A nanobody against a Streptomycetaceae plasmid stabilization protein

The target was a plasmid stabilization protein from Streptomycetaceae, or possibly one domain of it: MRYAIVWDEVAIDTAARFLKDDHDGLRQVMDAVDLLADNPRPDGTFEYGSPDLRRMHVGRHRVMYEITDNVLTIVVIHLGRLS

The starting binder was a nanobody (VHH): QVQLVESGGALVQPGGSLRLSCAASGFTFSNHPMRWYRQAPGKEREWVAYIELGNGGTSYEDSVKGRFTISRDDARNTVYLQMNSLKPEDTAVYYCAKRSVSGDEPNILSWGQGTQVTVSS

Modelled complex:
């Protein structure tokens, strides 16, 4: 099964800002997010109290995303930086 | 029509507490995760807290973890943000939000009008 990847409007705004700061780091994030389409719950991701709300670490960035299995959709809801 | 109405914002001193409320209507509230965002002057909106359906779980942005608590009351169609140990950097307009129910626009959020929180000594 292949999931659609969608970015929340707030997550898009953050991604645009991060792209200006760290083009290569954000590129790694986008590549890692694209892989979720074929594997939404890969090893090394973490649950936020639900198997459907997860966190993924990519370099110095953190991606929070929501999985909706019944419509095969992943929504990126938050993009942050690890301290 | 989806409506989200925030309330409870105020001027408080550093170290103080506030409880924000968000009254929801126009959708089946218990079927939707709910979120809090904030927007400080001159900055973009940023995510603050997330709560799943029922008792599914909560999550927080690192800068508020341990100080803020999101909760929900499905019988009253209301989501809350309890804010403790407030700091000047928490000054912002606070918004509740939900993901749109439209299948064509899952990336669009429905927003409230916001409530102003000002933390000033």
């Amino acid at each position: 099964m292949r999931y659609a990847i969608v970015w929340d409007e707030v997550a898009i705004d953050t991604a645009a800002r991060f792209l200006k700061d760290d083009h290569d780091g954000l590129r790694q994030v986008m590549d890692a997010v694209d892989l979720l389409a074929d594997n939404p719950r890969p090893d090394g991701t973490f649950e936020y109290g639900s198997p459907d709300l997860r966190r993924m670490h990519v370099g110095r960035h953190r991606v929070m995303y929501e999985i909706t299995d019944n419509v095969l959709t992943i929504v990126v809801i938050h993009l942050g930086r690890l301290s | 029509q989806v409506q989200l109405v925030e309330s409870g914002g105020a001027l408080v001193q550093p170290g103080g507490s506030l409880r924000l409320s968000c009254a929801a209507s126009g959708f089946t509230f218990s079927n939707h995760p709910m979120r809090w965002y904030r927007q400080a002057p001159g900055k973009e909106r940023e995510w603050v807290a997330y709560i799943e359906l029922g008792n599914g779980g909560t999550s927080y942005e690192d800068s508020v973890k341990g100080r803020f608590t999101i909760s929900r009351d499905d019988a009253r169609n209301t989501v809350y943000l309890q804010m403790n140990s407030l700091k000047p950097e928490d000054t912002a307009v606070y918004y509740c939000a939900k993901r749109s129910v439209s299948g064509d626009e899952p990336n669009i959020l429905s927003w409230g009008q916001g409530t102003q929180v000002t933390v000033s000594s």

The target site spanned strand residues such as Leu53, Met64, Glu66, Val75 and Ile77, helical residues including Glu9, Val10 and Arg17, and loops bearing Asp8, Tyr48 and Ser50. Numbering is sequential along each chain, with no antibody scheme applied. Every structure and binding outcome here was predicted by computation; none was measured.

Each variant was built on, and compared with, the working design, meaning the best one so far.

1. Ser59Thr, in CDR2, was predicted to strengthen binding. The starting nanobody had no reliable placement on the target, whereas this variant settled with Thr59 against target Tyr48. Threonine's extra methyl group may have offered the ring more surface. This became the working design.

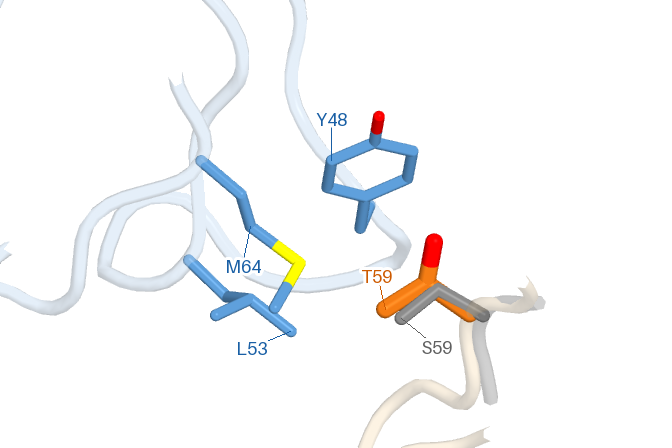
Ser59Thr is shown with the old side chain in gray, the new one in orange, and target Tyr48, Leu53 and Met64 in blue. Dashes in these pictures mark polar contacts in a single prediction; the text goes by what most predictions agree on, which may be fewer bonds.

2. The CDR3 swaps Asn107Asp and Leu109Lys were expected to hurt and were dropped. Asn107 had rested on target Val6 and Asp8 and shared a backbone hydrogen bond with Glu9, which Leu109 also contacted. The variant could not be placed reliably. A new carboxylate near target Asp8 or lost leucine packing could have been responsible.

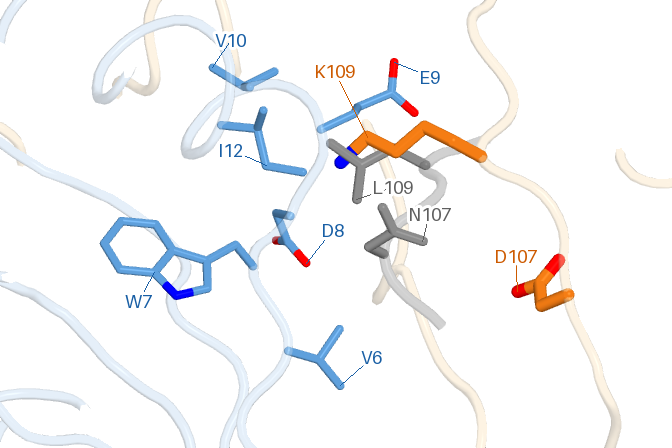
Asn107Asp and Leu109Lys are overlaid on the earlier pose beside target Val6, Asp8 and Glu9.

3. Together, His32Asn in CDR1 and Glu52Tyr in CDR2 were expected to help, and both were kept. Binder position 32 made no consistent contact with either side chain. Glu52 had sat near the like-charged target Glu66, while Tyr52 lay against target Ser50 and Asp52. Relief of repulsion plausibly outweighed two lost contacts: binder Arg35 with target Ile77, and the salt bridge from binder Arg99 to Glu66.

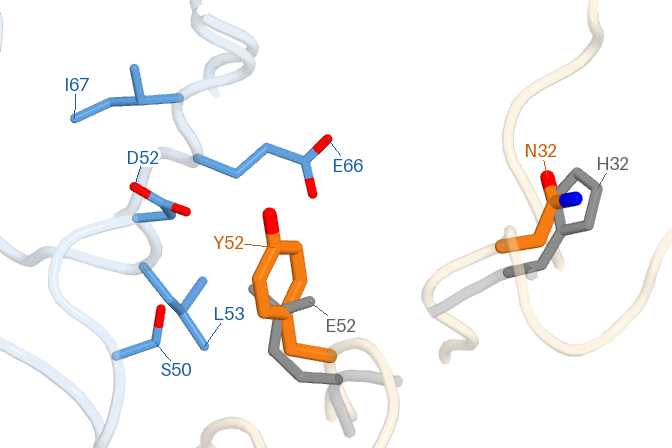
Glu52Tyr and His32Asn appear with target Ser50, Asp52 and Glu66.

4. Arg99Leu, in CDR3, was predicted to weaken binding greatly and was set aside. Arg99 had only grazed target Val6 and Val75, yet the leucine variant had no dependable binding arrangement. Those slight contacts did not explain so large a loss.

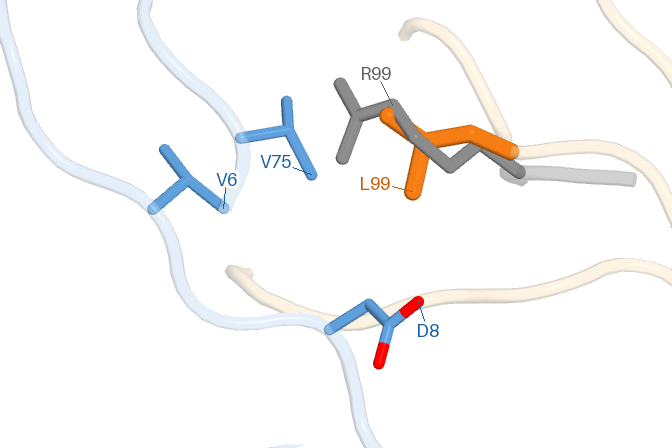
Arg99Leu is drawn with target Val6, Asp8 and Val75.

5. Pairing Arg35Tyr in CDR1 with Arg99Met was expected to hurt badly. Arg35 had formed a salt bridge with target Asp8, and Arg99 had brushed Val6 and Val75. The variant's placement was uncertain, perhaps because two positive charges had been removed opposite an acidic surface. Both arginines stayed.

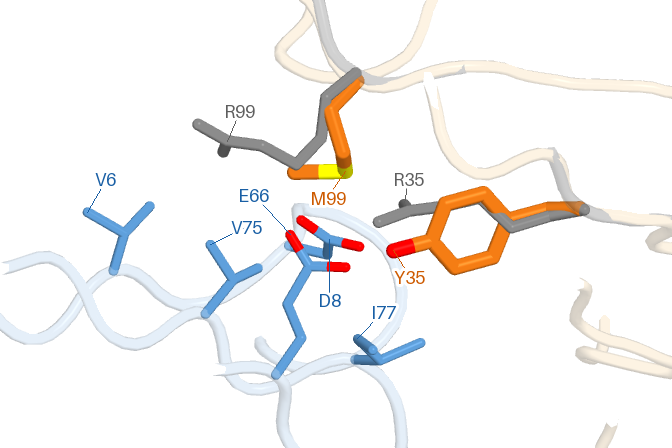
Arg35Tyr and Arg99Met are superimposed on the earlier pose near target Val6, Asp8 and Val75.

6. Tyr52Met with the CDR3 swap Ile108Gln was predicted to strengthen binding greatly, and both entered the working design. Met52 kept the contact with target Ser50 and exchanged Asp52 for Leu53 and Glu66. Binder Trp47, Tyr50 and Thr59 gained packing against target Ile77, Glu66 and Leu53, respectively. Binder position 108 only skimmed target Glu9 before and after. Flexible methionine may have let CDR2 sit closer, although neither swap was tested alone.

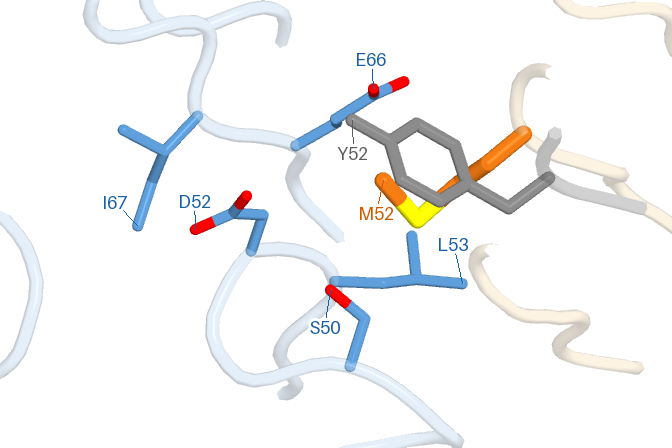
Tyr52Met is shown among target Ser50, Asp52, Leu53 and Glu66.

7. Much weaker binding was predicted for Gly56Ser in CDR2 combined with Arg99Tyr, so neither was kept. In the working design, Gly56 lightly touched target Gly49 and Ser50, while Arg99 now formed a salt bridge with target Asp8 and leaned on Val75. The variant found no clear placement, possibly for want of that charge pair.

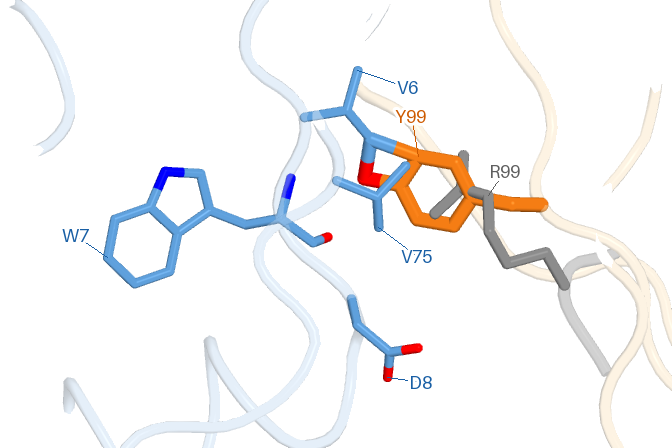
Arg99Tyr appears beside target Val6, Trp7, Asp8 and Val75.

8. The CDR2 pair Gly57Ala and Thr59Glu was expected to hurt considerably and was discarded. Ala57, like glycine, made only glancing contacts. Glu59 held on to target Tyr48 but traded Leu53 for Met64. Binder Met52 left target Ser50, and binder Asp62 and Arg99 lost their salt bridges to Arg55 and Asp8, suggesting a shift across the interface.

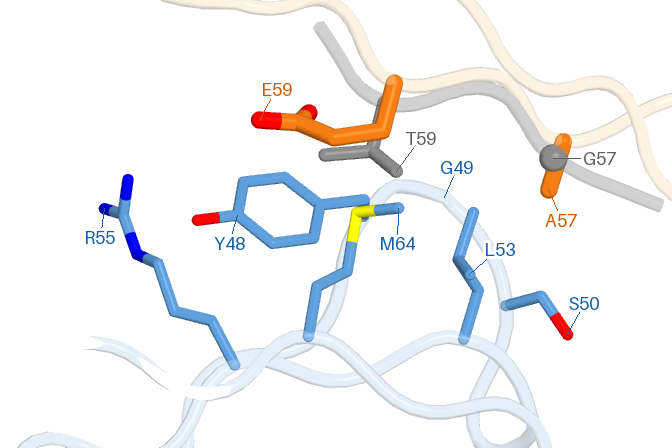
Thr59Glu and Gly57Ala are drawn with target Tyr48, Leu53, Arg55 and Met64.

9. Pro33Asn in CDR1 plus Gly57Asn was predicted to weaken binding. Both positions went from faint contact to hydrogen bonding, Asn33 with target Glu66 and Asn57 with the target Gly49 backbone. Binder Arg35 gained packing on target Ile77 as Trp47 lost it, binder Tyr50 moved its packing from Glu66 to Met64, and binder Glu44 lost its salt bridge to Arg17. The new bonds apparently did not repay these losses, and the working design stood.

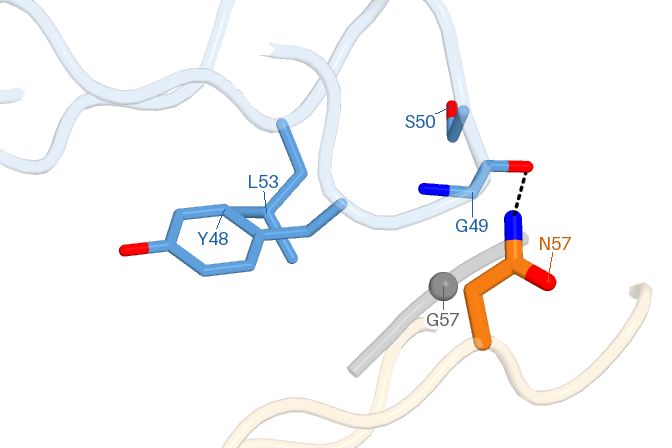
Gly57Asn is shown near target Tyr48, Gly49, Ser50 and Leu53.

10. On its own, Arg35Lys was expected to hurt severely and was not adopted. Arg35 had paired with target Asp8, and although lysine preserved the charge, no reliable complex emerged. The position probably depended on arginine's reach or its forked, hydrogen-bonding guanidinium group.

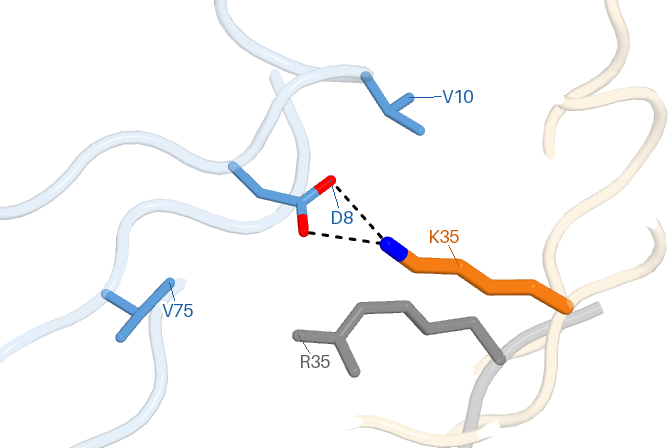
Arg35Lys appears with target Asp8, Val10 and Val75.

11. Met52Ile and Gly57Glu were predicted to weaken binding sharply and were dropped. Met52 had nestled against target Ser50, Leu53 and Glu66, with Gly57 just touching Tyr48, Gly49 and Leu53. The variant lacked a settled position. Branched isoleucine may have fitted poorly, or glutamate may have crowded the target loop.

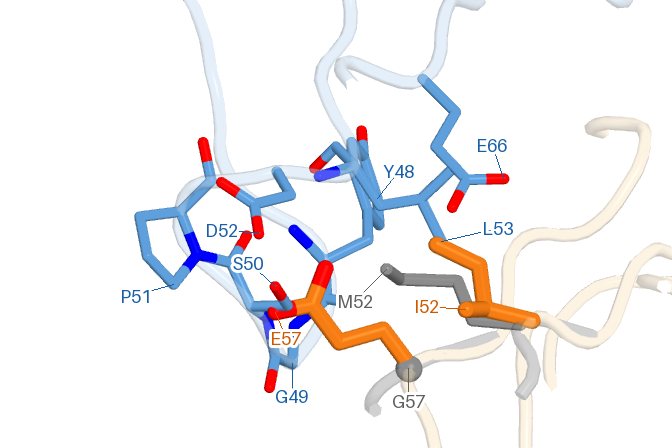
Met52Ile and Gly57Glu are laid onto the earlier pose by target Gly49, Ser50, Leu53 and Glu66.

12. Combining Pro33His with Met52Asn was expected to hurt a great deal. His33 packed and hydrogen-bonded with target Glu66, which proline had scarcely reached, but Asn52 retained only a faint touch on target Ser50. Binder Trp47, Tyr50 and Thr59 lost the packing gained in variant 6, although Arg35 picked up target Ile77. Short, polar asparagine seemed a poor substitute for methionine, and neither swap was retained.

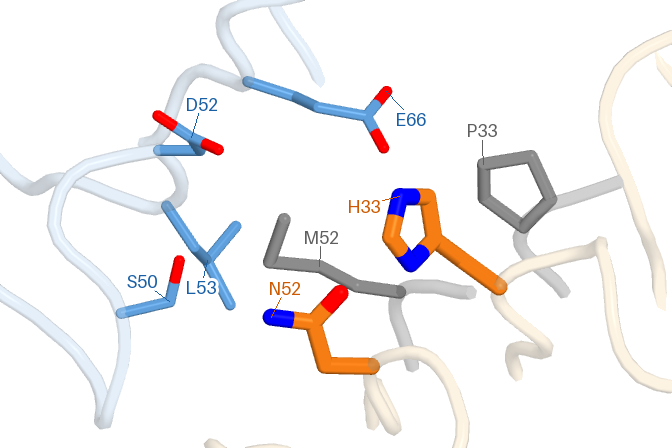
Met52Asn and Pro33His are drawn with target Ser50, Leu53 and Glu66.

13. Binding was predicted to weaken markedly with Thr58Arg in CDR2 and Arg99Tyr. Binder position 58 lost its backbone hydrogen bond to target Tyr48. Tyr99 lay against target Asp8 and Val75 but could not replace the salt bridge. New contacts, including a hydrogen bond from binder Tyr37 to Asp8, came alongside lost packing at binder Glu44, Trp47 and Thr59. The working design was unchanged.

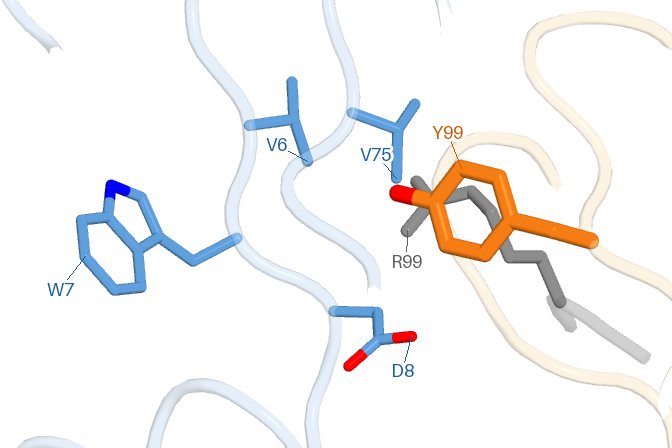
Arg99Tyr is shown alongside target Trp7, Asp8 and Val75.

14. Gly56Ala with Leu109Glu was expected to hurt substantially and went no further. Gly56 had grazed target Gly49 and Ser50, while Leu109 had covered target Asp8 and Glu9 and bonded to Glu9 through its backbone. The variant had no trustworthy placement, plausibly because glutamate faced two acidic residues, though the alanine could also have contributed.

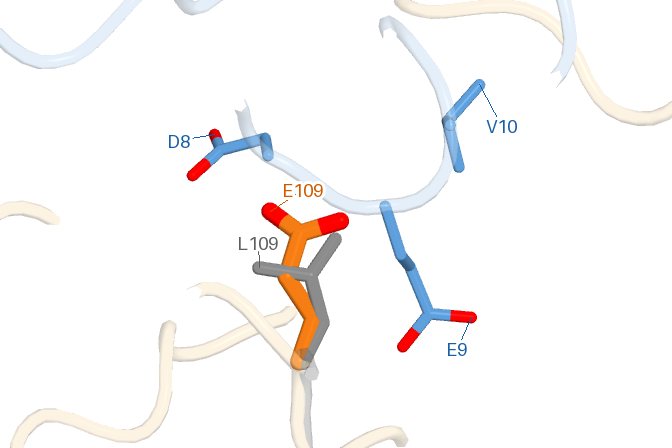
Leu109Glu is overlaid on the earlier pose next to target Asp8, Glu9 and Val10.

15. Tyr50Val in CDR2 and Arg99His were together predicted to weaken binding greatly, and both were set aside. Val50 still met target Leu53 and Ile77 but lacked tyrosine's packing and hydrogen bond with Glu66. His99 kept target Val75 without the Asp8 salt bridge. Binder Pro33 and Arg35 gained contacts with Glu66, while binder Trp47, Met52 and Asp62 lost Ile77, Ser50 and Arg55, respectively. The shorter side chains seemingly could not reach their polar partners.

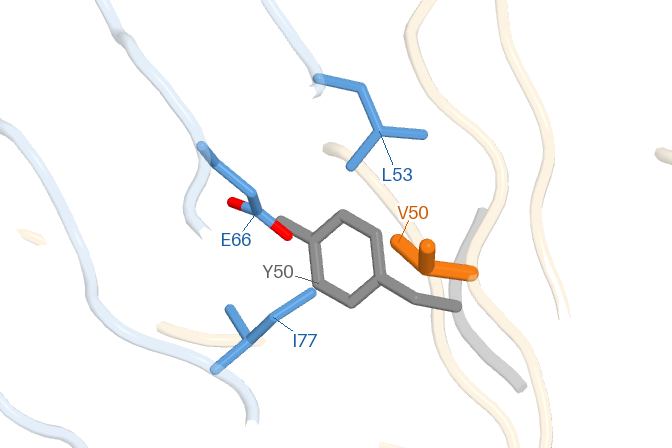
Tyr50Val appears with target Leu53, Glu66 and Ile77.

16. Tyr50Val, this time with Gly57His, was expected to hurt heavily and was discarded. The complex could not be modelled with confidence. Losing tyrosine's hold on target Glu66, or adding a ring where glycine had skirted target Tyr48 and Gly49, might have accounted for this.

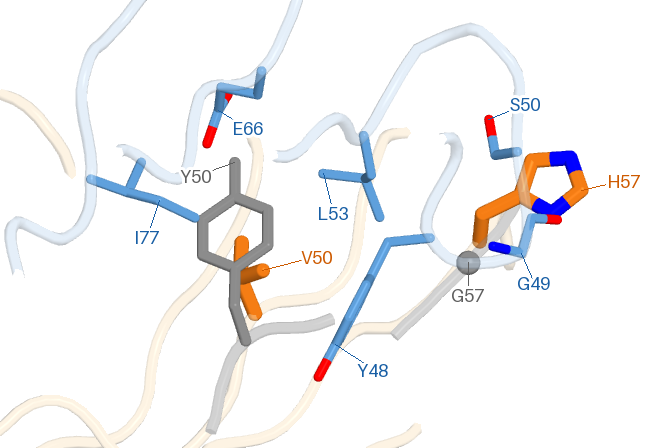
Tyr50Val and Gly57His are drawn with target Tyr48, Gly49, Leu53 and Glu66.

17. The single swap Leu109Asn was predicted to weaken binding by a wide margin and was not kept. Asn109 preserved the backbone bond to target Glu9 and added a hydrogen bond to Asp8, but gave up packing on both. Binder Trp47 and Met52 also lost packing, and binder Glu44 came near the like-charged target Asp13. Leucine's nonpolar bulk appeared to matter more than an added polar bond.

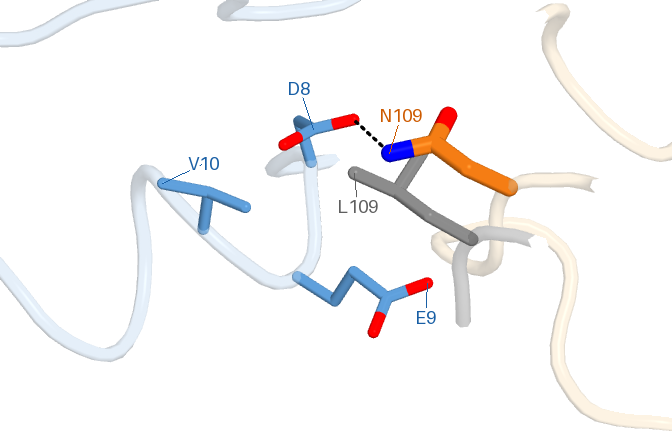
Leu109Asn is shown beside target Asp8, Glu9 and Val10.

The best design overall was variant 6, which differed from the start by His32Asn, Glu52Met, Ser59Thr and Ile108Gln. Its interface was modelled confidently, and it was predicted to bind far more strongly than the starting nanobody.

Final sequence: QVQLVESGGALVQPGGSLRLSCAASGFTFSNNPMRWYRQAPGKEREWVAYIMLGNGGTTYEDSVKGRFTISRDDARNTVYLQMNSLKPEDTAVYYCAKRSVSGDEPNQLSWGQGTQVTVSS

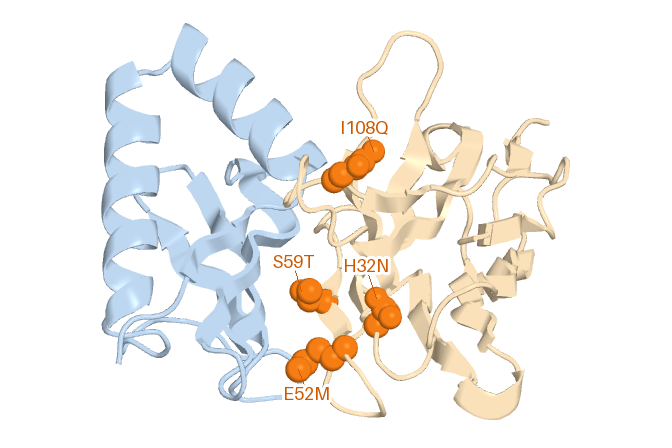
The whole final complex is shown with the target in pale blue, the binder in pale orange, and side chains that differ from the start as orange spheres.

Against this target, the predictions favored arginine at binder positions 35 and 99, both paired with target Asp8; even lysine did not substitute at 35. Nearby, they favored nonpolar Leu109 over target Asp8 and Glu9, with binder Asn107 hydrogen-bonding to the target backbone. In CDR2 they favored uncharged side chains that packed around target Leu53: Tyr50, which also bonded to Glu66, flexible Met52, and compact Thr59 against Tyr48, next to the backbone bond from Thr58. The binder framework, which was never varied, added aromatic packing from Tyr37, Trp47 and Trp111, and salt bridges from Glu44 to target Arg17 and from Asp62 to target Arg55 and Arg62.

The predictions disfavored replacing either arginine or trading packing for extra hydrogen bonds. They also ran against acidic side chains near target Asp8, Glu9 or Glu66, and against enlarging binder Gly56 or Gly57, although that evidence came only from paired swaps.